Minibinder variants against bacterial single-stranded DNA-binding protein

The target is bacterial single-stranded DNA-binding protein.

Target sequence: MARGFAHATLVGNLTRDPELRQTPNGKSVCQLGVAVGRSYKDASGQWVEATSFFDVVVWGQQGENCAKYLTKGRPVAVEGRLEQRSWEAQDGTRRSKVEIVANLVVFLGSPSGQGGDAGGGGYSGQRSSGYTPPSDLAPANDFKDIDFGEEDDIPF

Starting binder: SNRKYLTKDFFDRVEDIQGRGGSGREFANFLNEQAEKTDSPKMRRVFRFMAIVFSYLESPDDIKLAHDQLMAAARRMAQ

The predicted pose of the binder on its target:
């Protein structure tokens, strides 16, 4: 069976302060909620804003740094793998969710909201003057060139 | 070894772009060029990711913050 590939890159803003925890064996894990906004014209020609919410898991020292330096509202960029987590709820039902397990997190902007644009939500609002969105810079070919061998599983 | 991709020329060019006040687009174009040249899937992913990051940046302060993070990460990876 060929090895699969599930990966995501996103740029967005924290929906809440980072949540740092320790596993029973002492390993750090940080939970981030990231909102990603976009704008588009609807069928009537009016601009509409849409927001997607993603759960991001950041292990180890990078996770500790996230908890130390990030706060609600701050923009970040995240690159990582998609993983589905499943569990049995107390009522016996099977539940699942998809998380992004970060390989790289880049901190953006100023935590104090130095520019109104940085504190106003999504990046796309800052580029209303016809700027091409970065999604055009990450074609599908990037995913077939990425090898998630054992070397690529090293967090940093 | 990541030194194959993170050469003196790479660092010199990144510092040159920053030193002349380069835009996020200039950084992104350079990083996409590096991604096109690399034969390492891991390094290509890093270059493409950072190119995407820089392409979103307009503020000189945000560009400098991303630049400093890129330089720190690249130095660690080149060791």
């Amino acid at each position: 069976m060929a090895r699969g590939f599930a990966h995501a890159t996103l740029v967005g803003n924290l929906t809440r302060d980072p949540e740092l925890r320790q596993t029973p064996n002492g390993k750090s894990v940080c939970q981030l909620g990231v909102a990603v906004g976009r704008s588009y014209k609807d069928a009537s020609g009016q601009w509409v804003e849409a927001t997607s919410f993603f759960d991001v898991v950041v292990w180890g020292q990078q996770g500790e740094n996230c908890a130390k330096y990030l706060t609600k509202g701050r923009p970040v960029a995240v690159e990582g793998r998609l993983e589905q987590r499943s569990w049995e709820a107390q009522d016996g039902t099977r539940r699942s969710k998809v998380e992004i397990v970060a390989n790289l997190v880049v901190f953006l902007g100023s935590p104090s909201g130095q520019g109104g644009d940085a504190g106003g939500g999504g990046y796309s609002g800052q580029r209303s003057s016809g700027y091409t969105p970065p999604s055009d810079l990450a074609p599908a070919n990037d995913f077939k060139d990425i090898d998630f061998g054992e070397e690529d599983d090293i967090p940093f | 070894s990541n030194r194959k991709y993170l050469t003196k020329d790479f660092f010199d060019r990144v510092e040159d772009i920053q030193g002349r006040g380069g835009s996020g687009r200039e950084f992104a174009n350079f990083l996409n060029e590096q991604a096109e040249k690399t034969d390492s899937p891991k390094m290509r992913r890093v270059f493409r990711f950072m190119a995407i990051v820089f392409s979103y940046l307009e503020s000189p302060d945000d560009i400098k913050l991303a630049h400093d993070q890129l330089m720190a990460a690249a130095r660690r990876m080149a060791q």

All structures and outcomes here are computed predictions, untested by experiment.

Q: Binder V53, in helix 3, grazes target A77, V106 and L108, while A66, in helix 4, has no steady contact. Does V53→A + A66→V reduce predicted affinity?

A: No, predicted affinity rises sharply, and this design becomes the current lead. V66 packs against target V106 and L108, and A53 still grazes A77 and L108. The pose shifts, bringing binder L57 onto target L108 and binder M77 onto target F143. The new valine may fill a hydrophobic gap, though neither mutation is tested alone.

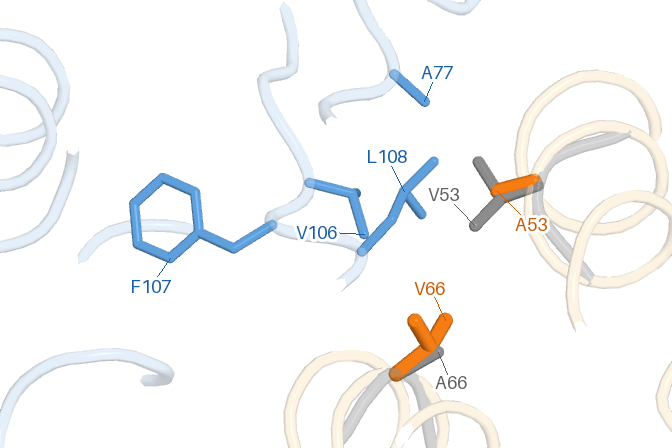
V53→A + A66→V near target A77, V106, F107 and L108, with old side chains gray, new ones orange and target residues blue. These views use one predicted model apiece and draw its polar contacts as dashes; the text follows the consensus of the predictions, so the two can differ.

Q: Binder M77, in helix 4, rests on target F143. Suppose M77→H were present: would the design become a poorer predicted binder?

A: Yes, it is predicted to be much poorer. The pose shifts and H77 finds no lasting partner. Losing F143 is probably not the whole explanation.

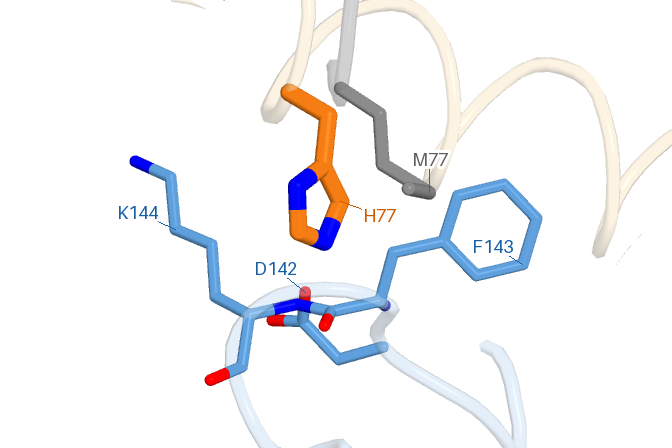
M77→H near target D142, F143 and K144.

Q: Binder K42, in helix 3, touches target F148 and forms a salt bridge with D152. Would dropping K42→D from the panel mean missing a better predicted binder?

A: No, predicted binding declines steeply. D42 holds no steady contact, and in the shifted pose binder M77 leaves target F143. The lost salt bridge need not be the cause.

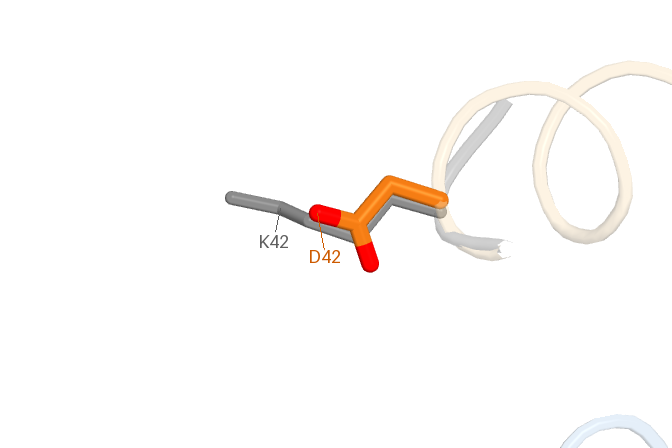
K42→D, with no target residue close enough to draw.

Q: Binder A74, in helix 4, has no steady target contact. How would predicted binding shift with A74→K?

A: It is expected to weaken greatly. K74 gains no partner, although the binder moves so that its N2 meets target F148 and its R45 meets target H7. These contacts do not explain the decline.

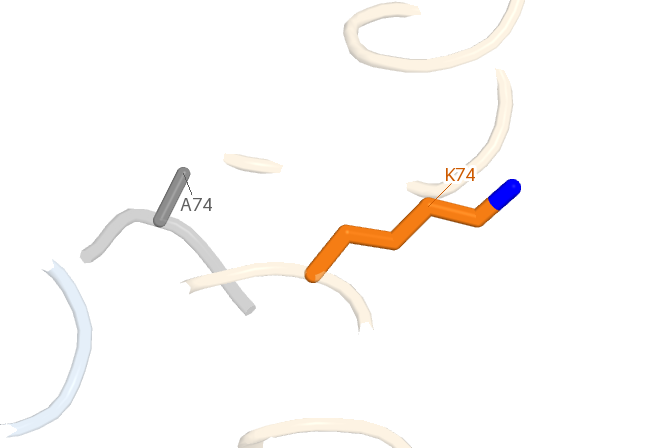
A74→K, with no target residue in range.

Q: Binder K42 contacts target F148 and D152, and binder M77 contacts target F143. Does K42→E + M77→D reduce predicted affinity?

A: No, predicted affinity increases, and both mutations join the current lead. The pose shifts and neither new residue touches the target steadily, so the old contacts appear dispensable. Contacts alone cannot say why this pair helps when K42→D and M77→H each hurt.

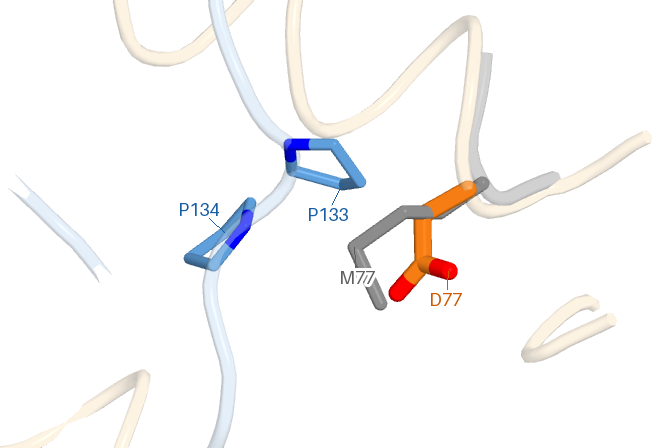
M77→D near target P133 and P134.

Q: Binder Q69, in helix 4, lies against target F107 and hydrogen-bonds to its backbone, while binder D77 has no steady partner. Suppose Q69→R + D77→Q were present: would predicted binding be poorer?

A: Yes, much poorer in the prediction, which cannot place the binder reliably. The longer, charged arginine may spoil the backbone hydrogen bond, but the two mutations cannot be judged separately.

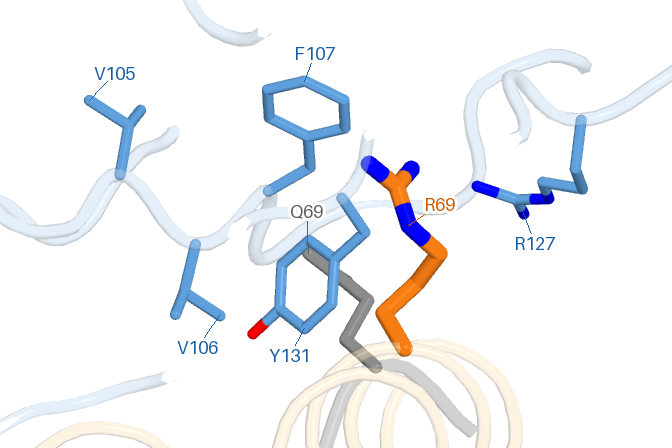
Q69→R laid onto the earlier pose, near target V105, V106 and F107.

Q: Binder D77 makes no lasting target contact. Would leaving out D77→M mean missing a better predicted binder?

A: No, predicted binding declines, even though M77 reaches target I154, P155 and F156 in a shifted pose. With binder E42 present, aspartate is therefore favored over methionine here. Contacts with the target's probably flexible tail may be worth little.

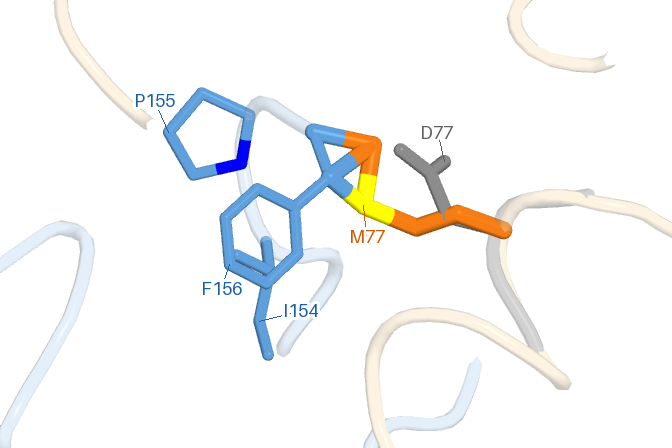
D77→M beside target I154, P155 and F156.

Q: Binder R76, in helix 4, has no regular partner on the target. How would predicted binding respond to R76→H?

A: It is expected to weaken substantially. The pose shifts, and H76 also lacks a partner. Histidine may support the helix less well than arginine, but the contacts offer no explanation.

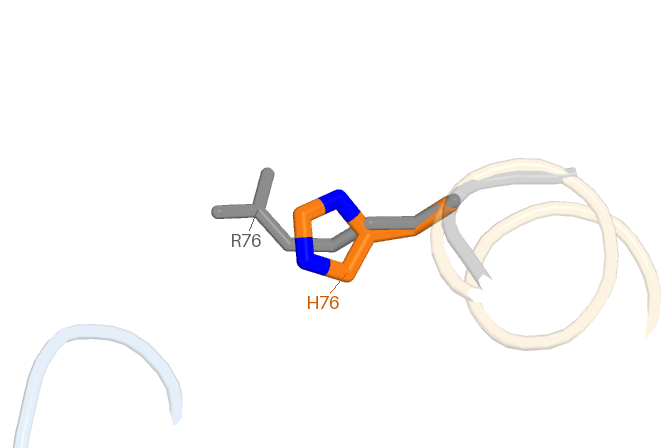
R76→H, with no target residue near enough to show.

Q: Binder F49, in helix 3, sits on target strand residues T9, A77, V78, E79, L104 and V106. Does F49→M reduce predicted affinity?

A: Yes, computed affinity falls sharply. The binder adopts a different pose, where M49 keeps target A77, E79, L104 and V106 but loses T9 and V78. A broad, rigid ring probably covers this patch better than a slender, flexible chain.

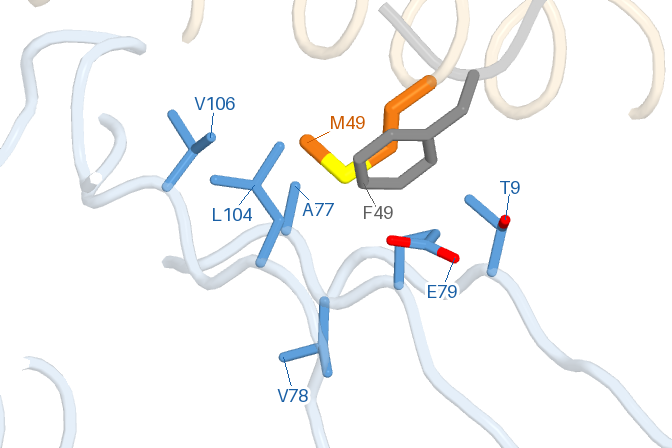
F49→M among target T9, A77, V78, E79, L104 and V106.

Q: Binder Y56, in helix 3, leans on target V11. Suppose Y56→L were present: would this be a poorer predicted binder?

A: Yes, a far poorer one by prediction. L56 still touches V11, but the pose shifts and binder L57 loses target L108. Tyrosine's larger ring may help seat this end of the helix.

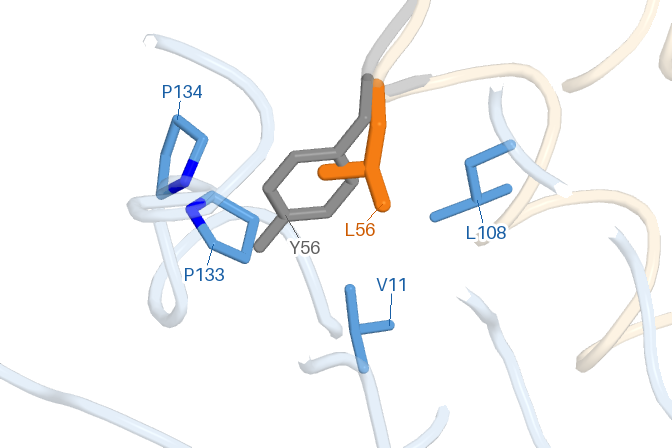
Y56→L near target V11, L108, P133 and P134.

Q: Binder M43, in helix 3, makes no steady target contact. Would skipping M43→L mean missing a better predicted binder?

A: No, modelled binding declines. L43 gains no contact, and binder Q69 stops packing against target F107 as the pose shifts. Branched leucine might alter how the binder's helices fit together.

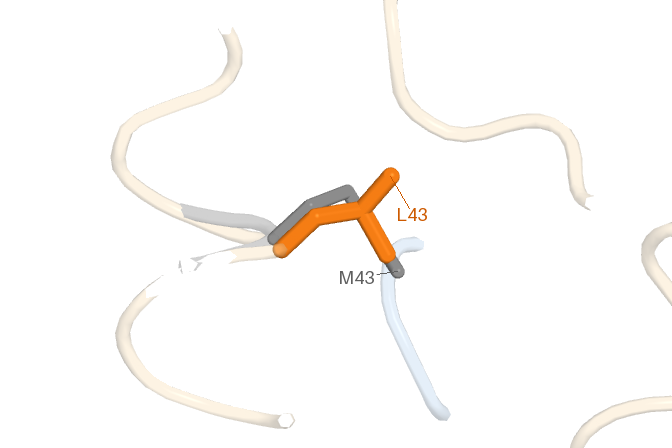
M43→L, with no target residue within drawing distance.

Q: Binder R44, in helix 3, also lacks a steady partner. How would predicted binding shift with R44→K?

A: It is expected to weaken, despite the conserved charge. K44 stays unengaged, but the binder moves: its L70 gains target V106, while its M50 and L57 lose V106 and L108 respectively. The effect is probably indirect.

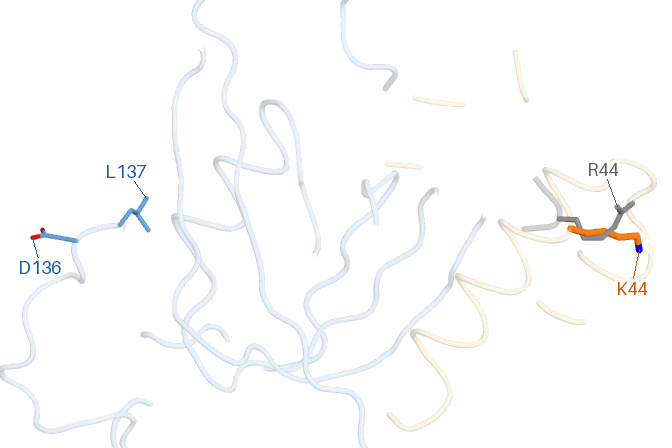
R44→K near target D136 and L137.

Q: Binder R48, in helix 3, has no lasting contact, whereas Q69 packs and hydrogen-bonds with target F107. Does R48→V + Q69→L reduce predicted affinity?

A: Yes, predicted affinity drops greatly, and no trustworthy pose emerges. Leucine's side chain cannot form that hydrogen bond, and valine suits helices less well than arginine, so either mutation could contribute.

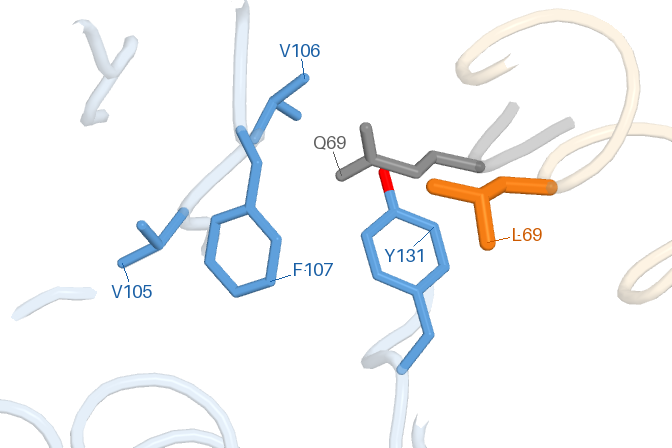
Q69→L laid onto the earlier pose, near target V105, V106, F107 and Y131.

Q: Binder L57, in the loop after helix 3, touches target L108. Suppose L57→V were present: would predicted binding be poorer?

A: No, it is predicted to be better, and this design becomes the current lead. V57 keeps the L108 contact in a shifted pose. The shorter hydrophobic side chain may let the surfaces settle together more comfortably.

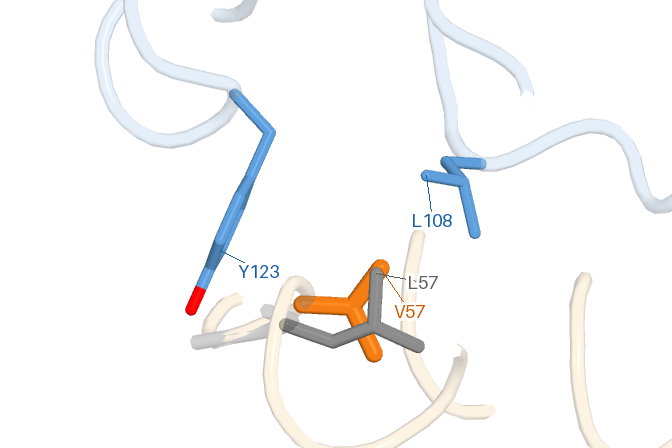
L57→V near target L108 and Y123.

Q: Binder Q69 now rests against target V106 and F107, still hydrogen-bonding to the F107 backbone. Would omitting Q69→S mean missing a better predicted binder?

A: No, predicted binding declines steeply. The pose is different, and S69 retains only target V106. Serine is probably too short to reach F107, and this single mutation supports a role for Q69 in the two earlier paired losses.

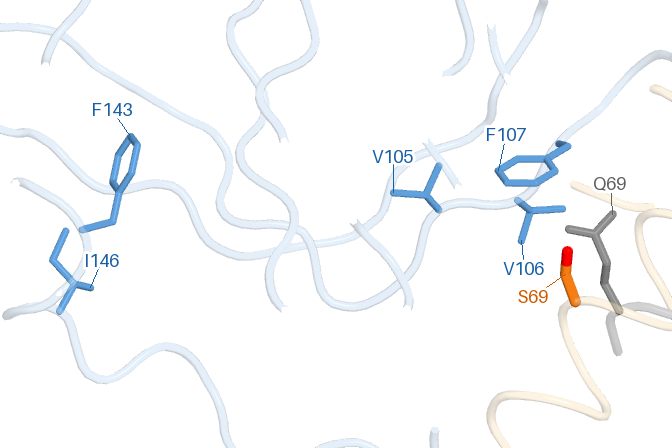
Q69→S near target V105, V106 and F107.

Q: In helix 4, binder D61 brushes target R127, and binder L65 covers target F107, L108 and G109. How would predicted binding shift with D61→N + L65→Q?

A: It is expected to stay about the same, so the current lead stands. N61 hydrogen-bonds to target S110, while Q65 only skims G109, S110 and P111. As the pose shifts, binder L70 gains target V106, and binder V46 and M50 lose target L104 and V106 respectively. The gains may offset the lost packing.

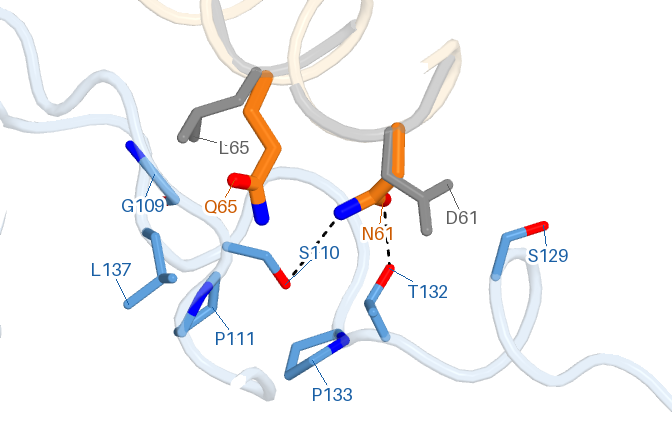
D61→N + L65→Q near target G109, S110 and P111.

Q: Which design ranks best overall?

A: The one carrying K42→E + V53→A + L57→V + A66→V + M77→D, which has a confidently modelled interface and is predicted to bind far better than the start.

Its sequence: SNRKYLTKDFFDRVEDIQGRGGSGREFANFLNEQAEKTDSPEMRRVFRFMAIAFSYVESPDDIKLVHDQLMAAARRDAQ

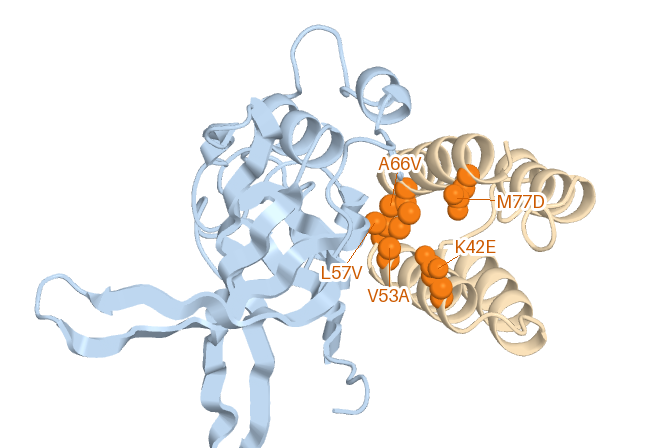
The final complex, with the target pale blue, the binder pale orange and side chains that differ from the start as orange spheres.

Q: What does this target want from a binder?

A: The predictions favor hydrophobic cover for its strands and the adjoining L108. On the binder, that means aromatic F49 over the patch around target T9, A77 and V106, aromatic Y56 on target V11, and compact V57 and V66 on target L108, with small A53 alongside. Binder V46, M50 and L65 extend the packing, and R45 rests on target F5. At position 69, glutamine appears to have the reach and polarity for the target's F107 backbone.

The predictions argue against trimming binder F49, Y56 or Q69, and against chasing contacts with the target's tail, since the acidic pair E42 and D77 does better without them. They also favor keeping binder M43, R44, A74 and R76, where the mutations tried are costly even though these residues make no steady target contact.